Biochemist: The target is a pentapeptide repeat-containing protein from Anaerolineae, possibly just one domain of it, and the binder is a 91-residue minibinder.

Target: MTVDEFLDKYYEGENNFEGVDLSGQNLEGLRLTDLNFSGANFAGANLEGAFLEGANLTNANLSGANLRGAELDRTNLTGANTAGANFDGAFFSSTIMPDGSVK

Starting binder: MEEFLEEVFGEIRKTEKAKLKEAIKGIPHADEYVEKFDRAVEERKREVMETVKEQKIDEEDLDRLAYRSVMEVKGLKMEAVHLAKREVRNQ

Predicted structure:
């Protein structure tokens, strides 16, 4: 799925993107608040500065993703693959980390 | 503090607006999409300024808020480009 196809569904009112493949896509600065991305593939995606407050990223693949400066307040990362992901400057508050701990 | 954020919004709006205009050059109703972008940026700026007035903001919080504002405007530009191109695609 391209970022444009994702945005089409988002503007149609879709909030559930479970299992969606957005690998390698540019999502920089997008408001992704409270969306369901459980099991989604963000491998190598650019999520720099993305607004992910309250998003469900359980079991998501974030391998190699750029999450520099992302807003992760109340984000659920349980079971997510974060190998090689860049979290420099990301904002954590009440964030459920991949191992289930809260940051 | 409010004057700093006004400058941040002014600079990023100018930069992203130029990018928006180029990206949708020649698309029907391009001026309307640019106007929608401007209004969206102004609305977000108003919300941020309300937060600053209502809360104690230190320098680290101010830097974070400025960064978030820059990224939010970049996101609004990406959405505006998408919507303009979607209209052409759906005709």

Where is the site?

Structural biologist: It runs from a helical patch on the target, including D4, L7, D8 and Y11, across loops bearing N26, E28 to R31, E48, G49, F51, G69, E71 and F91. The binder lays its third helix along this surface, with its second helix near target R31. The structures and every effect on binding are a prediction model's estimates, presumably sensible but never measured.

Biochemist: Each step is compared with the best design so far, the reference. What does E79F do in the binder's third helix?

Structural biologist: It is predicted to be neutral. The glutamate hydrogen-bonds to target Y11 and lies against it. Phenylalanine keeps only the packing, and binder H82 loses touch with Y11. Aromatic contact may make up for those losses, but the reference stays.

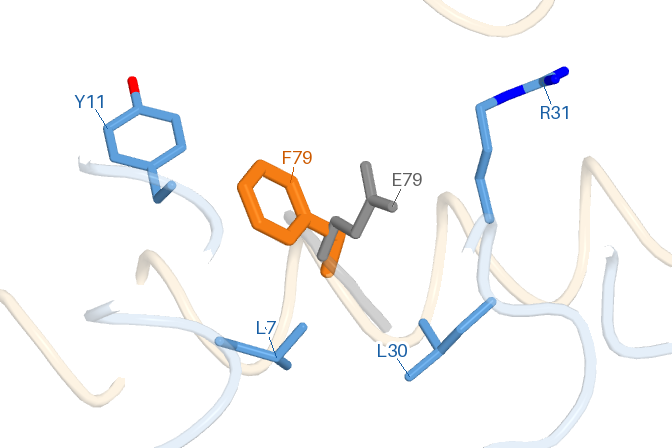
Binder mutation E79F is shown with the old side chain in gray, the new one in orange, and target L7, Y11, L30 and R31 in blue. Throughout, dashed lines are the polar contacts of just the one model drawn; the description keeps to bonds found in a majority of the models.

Biochemist: What about Y67F/M71L/E79K, all in that helix?

Structural biologist: This design is far less likely to bind, by the model. In the reference, binder Y67 covers target G49 and G69, M71 spreads over target E28, G29, E48, G49 and F51, and E79 meets target Y11. The variant cannot be placed reliably, so I can't describe its contacts or blame any single mutation.

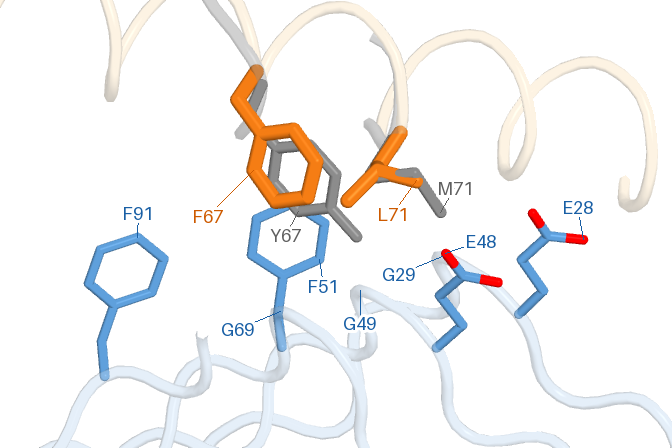
Binder mutations M71L and Y67F appear with target E28, G29, E48, G49, F51, G69 and F91.

Biochemist: And G75H, midway along the helix?

Structural biologist: That is predicted to diminish binding. The glycine only grazes target E28, G29 and L30. Histidine reaches target R31, but binder M71 loses target E48 and binder L83 loses target Y11. I infer that the ring crowds a spot where the helix needs to lie close.

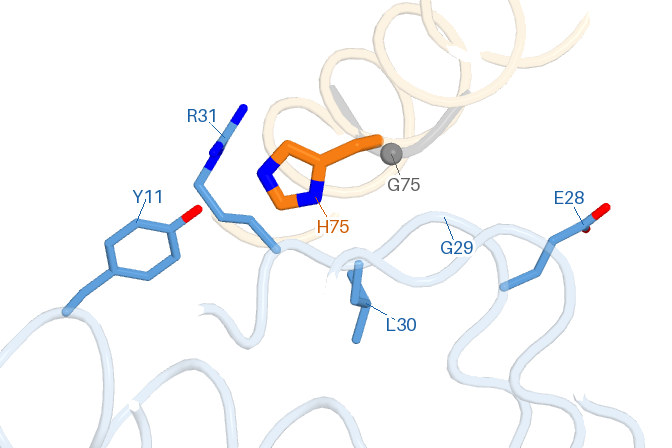
Target Y11, E28, G29, L30 and R31 surround binder mutation G75H.

Biochemist: How does R64P fare, toward the start of that helix?

Structural biologist: It is predicted to be deleterious. The arginine forms salt bridges with target E71 and D73 and rests on F91. Proline retains only F91, and farther along, binder E79 stops packing on target Y11. Losing the charge pairs probably matters, and proline may also distort the helix.

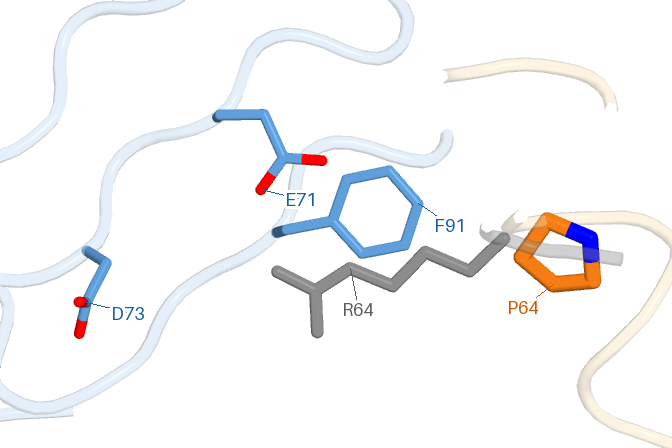
Binder mutation R64P is drawn beside target E71, D73 and F91.

Biochemist: What happens with M71E on the binder?

Structural biologist: The model makes it less likely to bind. Glutamate still touches target E28 and G49, but gives up G29 and F51 and brings a negative charge close to target E28 and E48. Repulsion and poorer nonpolar coverage seem to outweigh a new hydrogen bond from binder Y67 to target E48.

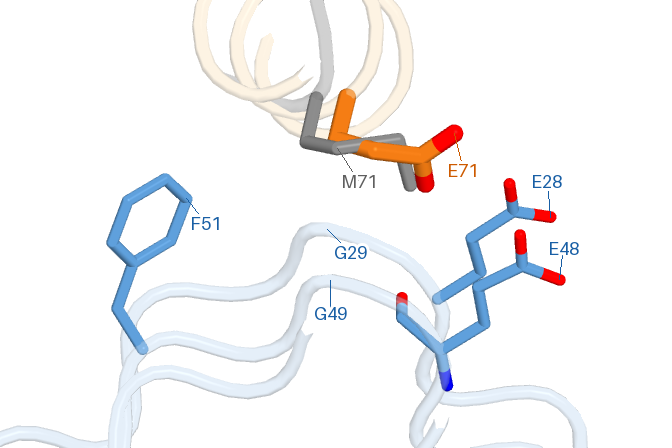
Binder mutation M71E is seen among target E28, G29, E48, G49 and F51.

Biochemist: And its neighbor, with E72A?

Structural biologist: E72A is predicted to boost binding, and it becomes the reference. The glutamate pairs with target R31 and lies against F51. Alanine keeps the F51 contact, while E47 in the binder's second helix takes over the salt bridge. A small, helix-friendly side chain may suit the aromatic surface better than a carboxylate does.

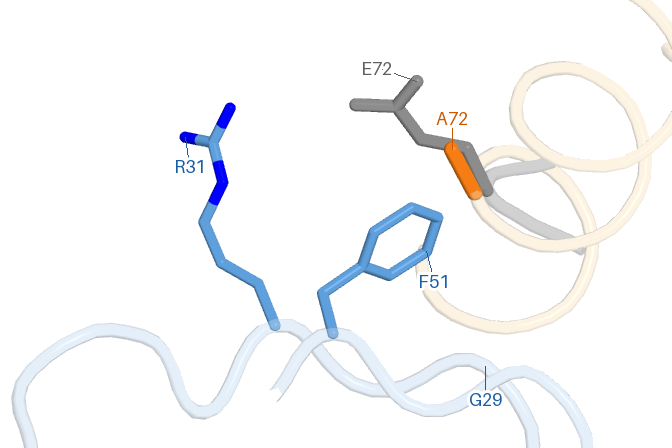
The view shows binder mutation E72A with target G29, R31 and F51.

Biochemist: With that alanine in place, what does M71L do?

Structural biologist: It is predicted to be severely damaging. Leucine touches target E28, E48 and G49 but misses G29 and F51. Some packing appears elsewhere, yet binder Y67 leaves target G49, and salt bridges break between binder R64 and target E71 and between binder R68 and target E53. Methionine's unbranched, flexible chain probably fits over these glycines in a way that leucine cannot.

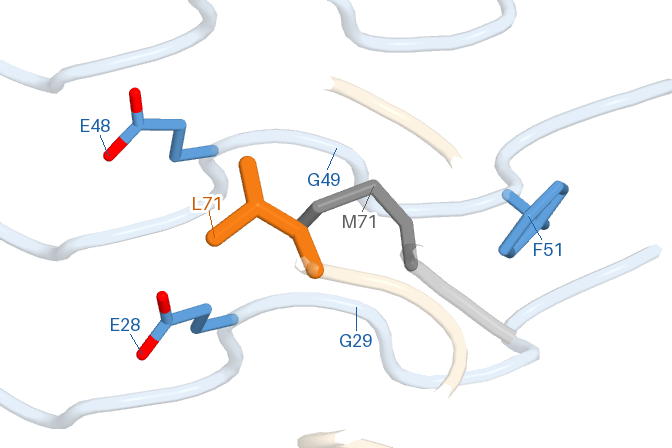
Binder mutation M71L is pictured against target E28, G29, E48, G49 and F51.

Biochemist: What about R44Q, in the second helix?

Structural biologist: The prediction is neutral, so the reference stands. The arginine lies against target R31, positive beside positive. Glutamine makes no lasting contact, and binder E47 also loses its bridge to R31. Relief from repulsion and the loss of an attraction may roughly cancel.

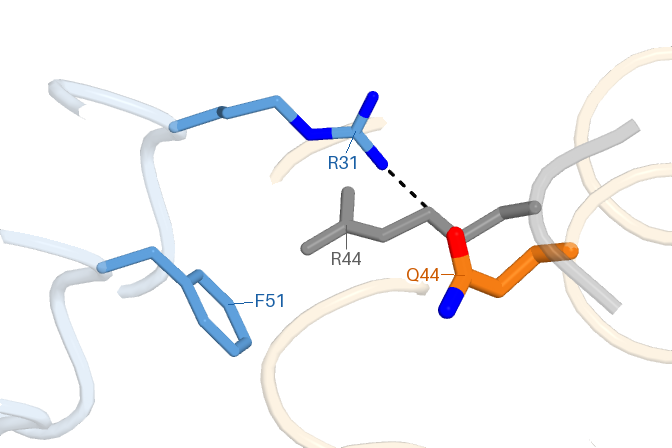
Binder mutation R44Q is displayed with target R31 and F51.

Biochemist: And K53R, farther along that helix?

Structural biologist: It is predicted to be tolerated, with no gain. Neither lysine nor arginine steadily engages the target, and the charge is unchanged, so the interface has little reason to respond.

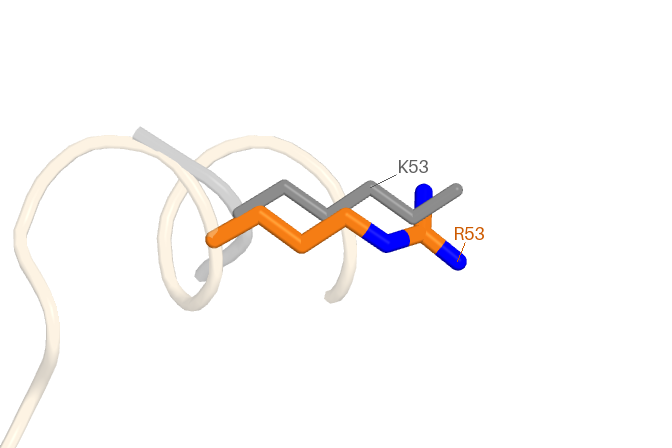
Binder mutation K53R is shown with no target residue near enough to draw.

Biochemist: How does G75H behave on the E72A reference?

Structural biologist: Here it is predicted to diminish binding sharply. Glycine sits just clear of target E28, G29 and L30, whereas histidine leaves no trustworthy bound arrangement to inspect. That fits the idea of too little room, though it doesn't explain why the penalty is larger now.

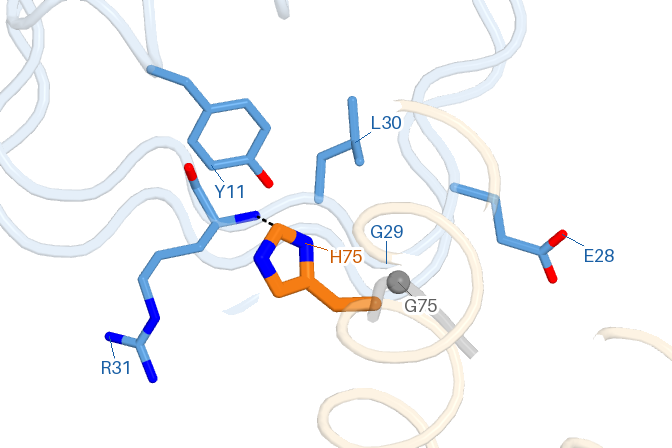
Binder mutation G75H appears alongside target Y11, E28, G29, L30 and R31.

Biochemist: What comes of M78R, a helical turn along?

Structural biologist: Predicted binding is essentially unchanged, and it isn't kept. Methionine rests on target L30. Arginine preserves that contact, adds packing on target N26 and hydrogen-bonds to the backbone of N26 and E28. However, binder M71 loses target G29 and binder H82 loses target Y11, which may offset the gains.

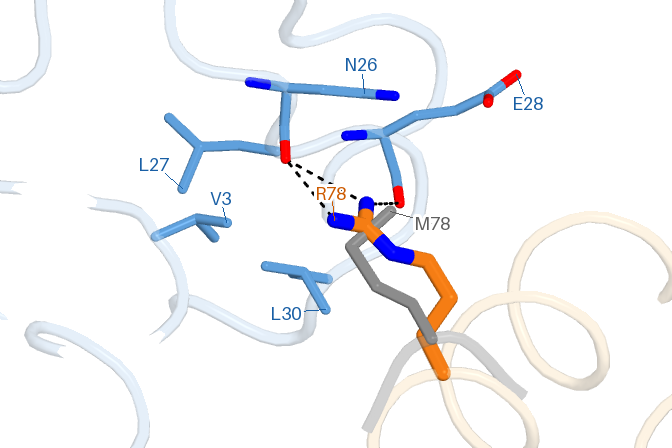
Target V3, N26, L27, E28 and L30 frame binder mutation M78R.

Biochemist: And K74R, also in the third helix?

Structural biologist: That too is predicted to be neutral. Both side chains merely brush target E28. Although the charges are complementary, arginine establishes no salt bridge there.

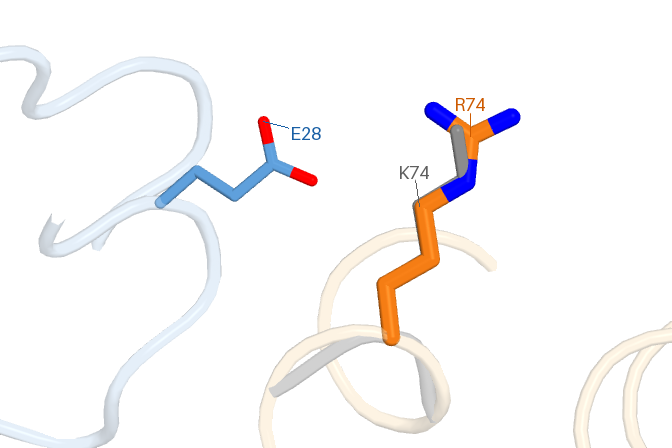
Binder mutation K74R is drawn next to target E28.

Biochemist: Back in the second helix, what does E47W do?

Structural biologist: It leaves the design less likely to bind, by the model. The glutamate's salt bridge to target R31 disappears, and tryptophan finds no stable contact in exchange. But R44Q loses that bridge without a predicted penalty, so the bulky, unpartnered ring may contribute as well.

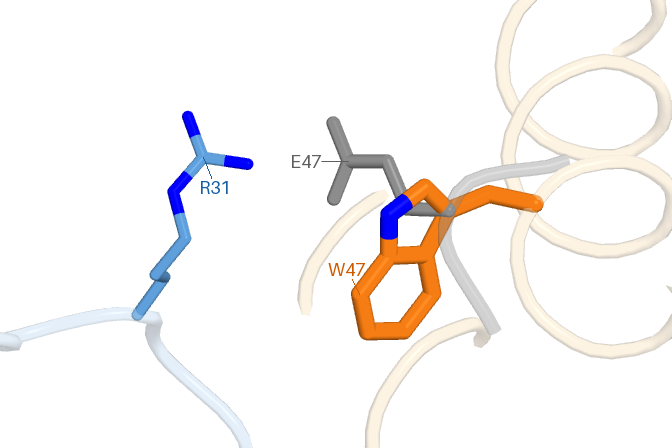
The close-up shows binder mutation E47W and target R31.

Biochemist: What about V48A/Y67F/L76R, spanning both helices?

Structural biologist: The combination is predicted to be advantageous, and all three mutations enter the reference. Phenylalanine covers target G49 and G69 as tyrosine does, suggesting that the hydroxyl is dispensable. Binder positions 48 and 76 have no steady target contact before or after. Binder H82 gains a hydrogen bond to the backbone of target D8, while binder E47 releases target R31. These contacts don't clearly explain the gain, and no mutation can take individual credit.

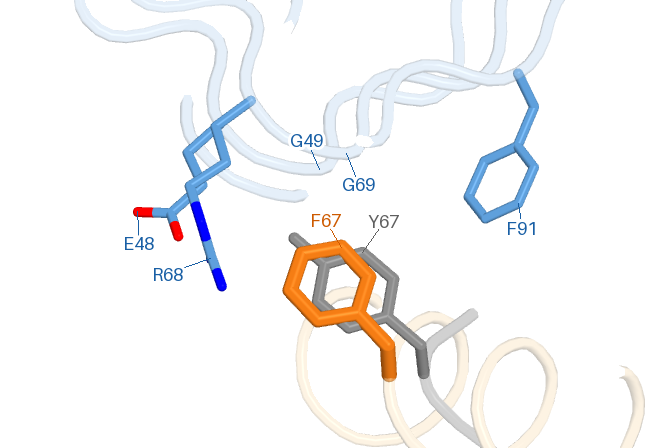
Binder mutation Y67F is shown with target E48, G49, R68, G69 and F91.

Biochemist: How about E60A, early in the third helix?

Structural biologist: The model sees no real change in binding, so the reference holds. Glutamate and alanine both stay clear of the target, and this charge apparently contributes little.

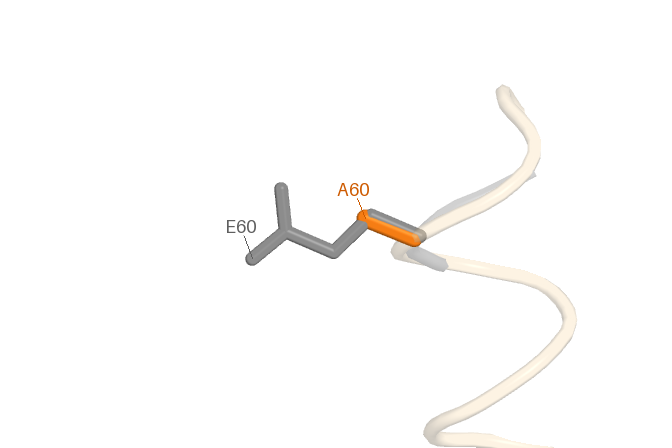
Binder mutation E60A is pictured with no target residue within drawing range.

Biochemist: And A72I/G75V/L83N?

Structural biologist: That set is predicted to be strongly deleterious. Isoleucine loses alanine's contact with target F51, and asparagine loses leucine's contact with target Y11. Valine presses on target G29 and L30, which glycine only skims. Binder M71 also loses target E28, and binder H82 its backbone bond to target D8. The added bulk may push the helix away, though the three effects can't be separated.

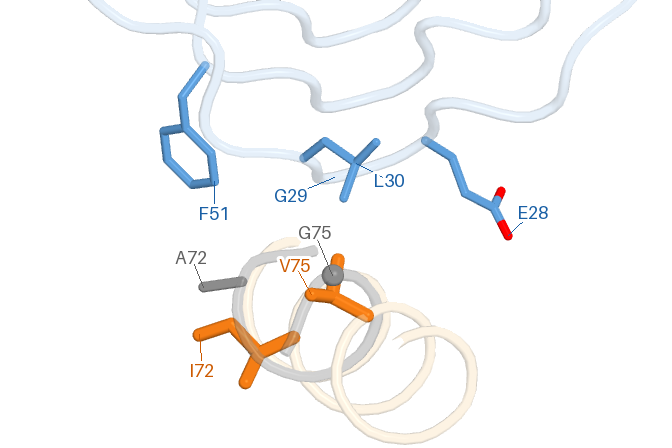
Binder mutations G75V and A72I are seen with target E28, G29, L30 and F51.

Biochemist: What does M71L/K74M/R89K give?

Structural biologist: A design much less likely to bind, by the model, and with no dependable placement on the target. In the reference, binder M71 covers target E28, G29, E48 and G49, K74 just reaches target E28, and R89 pairs with target D8. M71L is the main suspect, given its large predicted penalty alone, but the others aren't cleared.

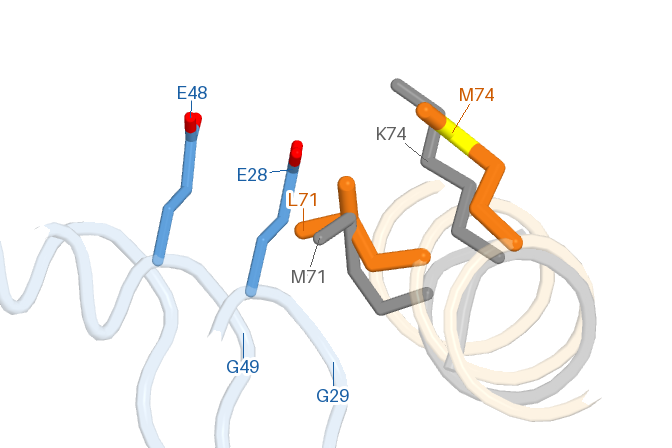
Binder mutations M71L and K74M appear with target E28, G29, E48 and G49.

Biochemist: And R44L, in the second helix?

Structural biologist: It is predicted to be beneficial and becomes the reference. Leucine has no steady target contact, but it removes the positive charge beside target R31. Binder E79 now forms a salt bridge with R31, and binder R76 packs against it despite their like charges. Since glutamine here is predicted to be neutral on an earlier reference, charge removal alone seems insufficient. Leucine's own character or the intervening mutations may let this rearrangement happen.

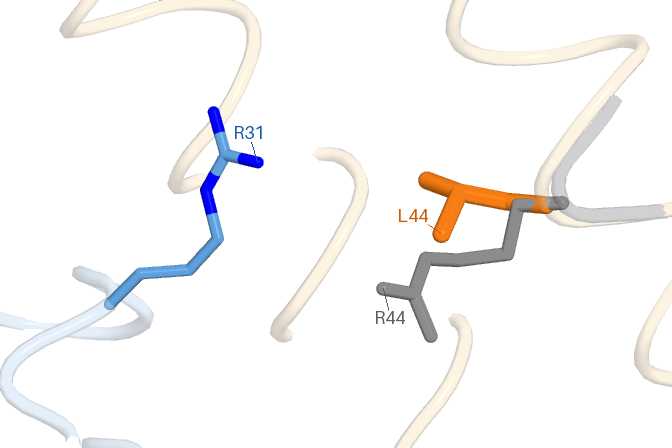
Binder mutation R44L is displayed together with target R31.

Biochemist: Which design comes out best overall?

Structural biologist: The one carrying R44L/V48A/Y67F/E72A/L76R. By the model, it is far more likely to bind than the starting design, and its interface is predicted with confidence.

Final binder: MEEFLEEVFGEIRKTEKAKLKEAIKGIPHADEYVEKFDRAVEELKREAMETVKEQKIDEEDLDRLAFRSVMAVKGRKMEAVHLAKREVRNQ

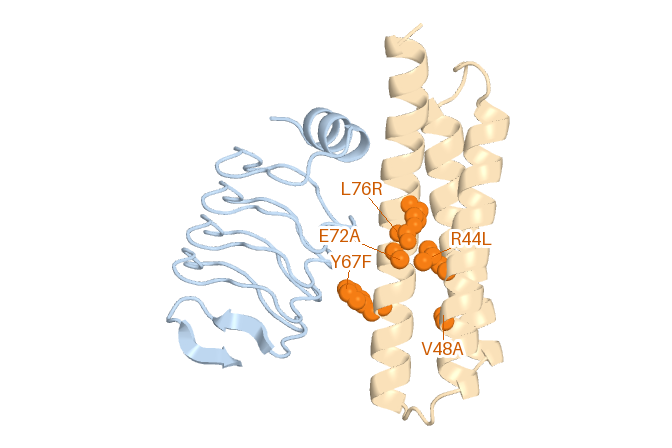
The whole final complex shows the target in pale blue, the binder in pale orange, and side chains that differ from the start as orange spheres.

Biochemist: So what does this target want from a binder?

Structural biologist: The predictions favor a helix lying close across its loops, with methionine at binder position 71 over target E28, G29, E48 and G49. Around it they favor an aromatic ring at 67 over the target's glycines, alanine at 72 against target F51, and glycine at 75. Binder position 78 takes either methionine or arginine against target L30.

Charged and polar contacts flank that center. Binder R64 and R68 pair with target E71 and pack on F91 and F51, respectively. At the other end, binder H82 hydrogen-bonds to target D4 and D8, binder R86 and R89 pair with D8, and binder E79 and L83 meet target Y11, although most of these positions are not varied alone. Near target R31, the best design has leucine at 44 and an acidic partner in E79.

The predictions argue against leucine or glutamate at 71, bulk at 75, proline at 64 and tryptophan at 47, and they offer no reward for the changes at 53, 60 and 74, which have little or no contact with the target.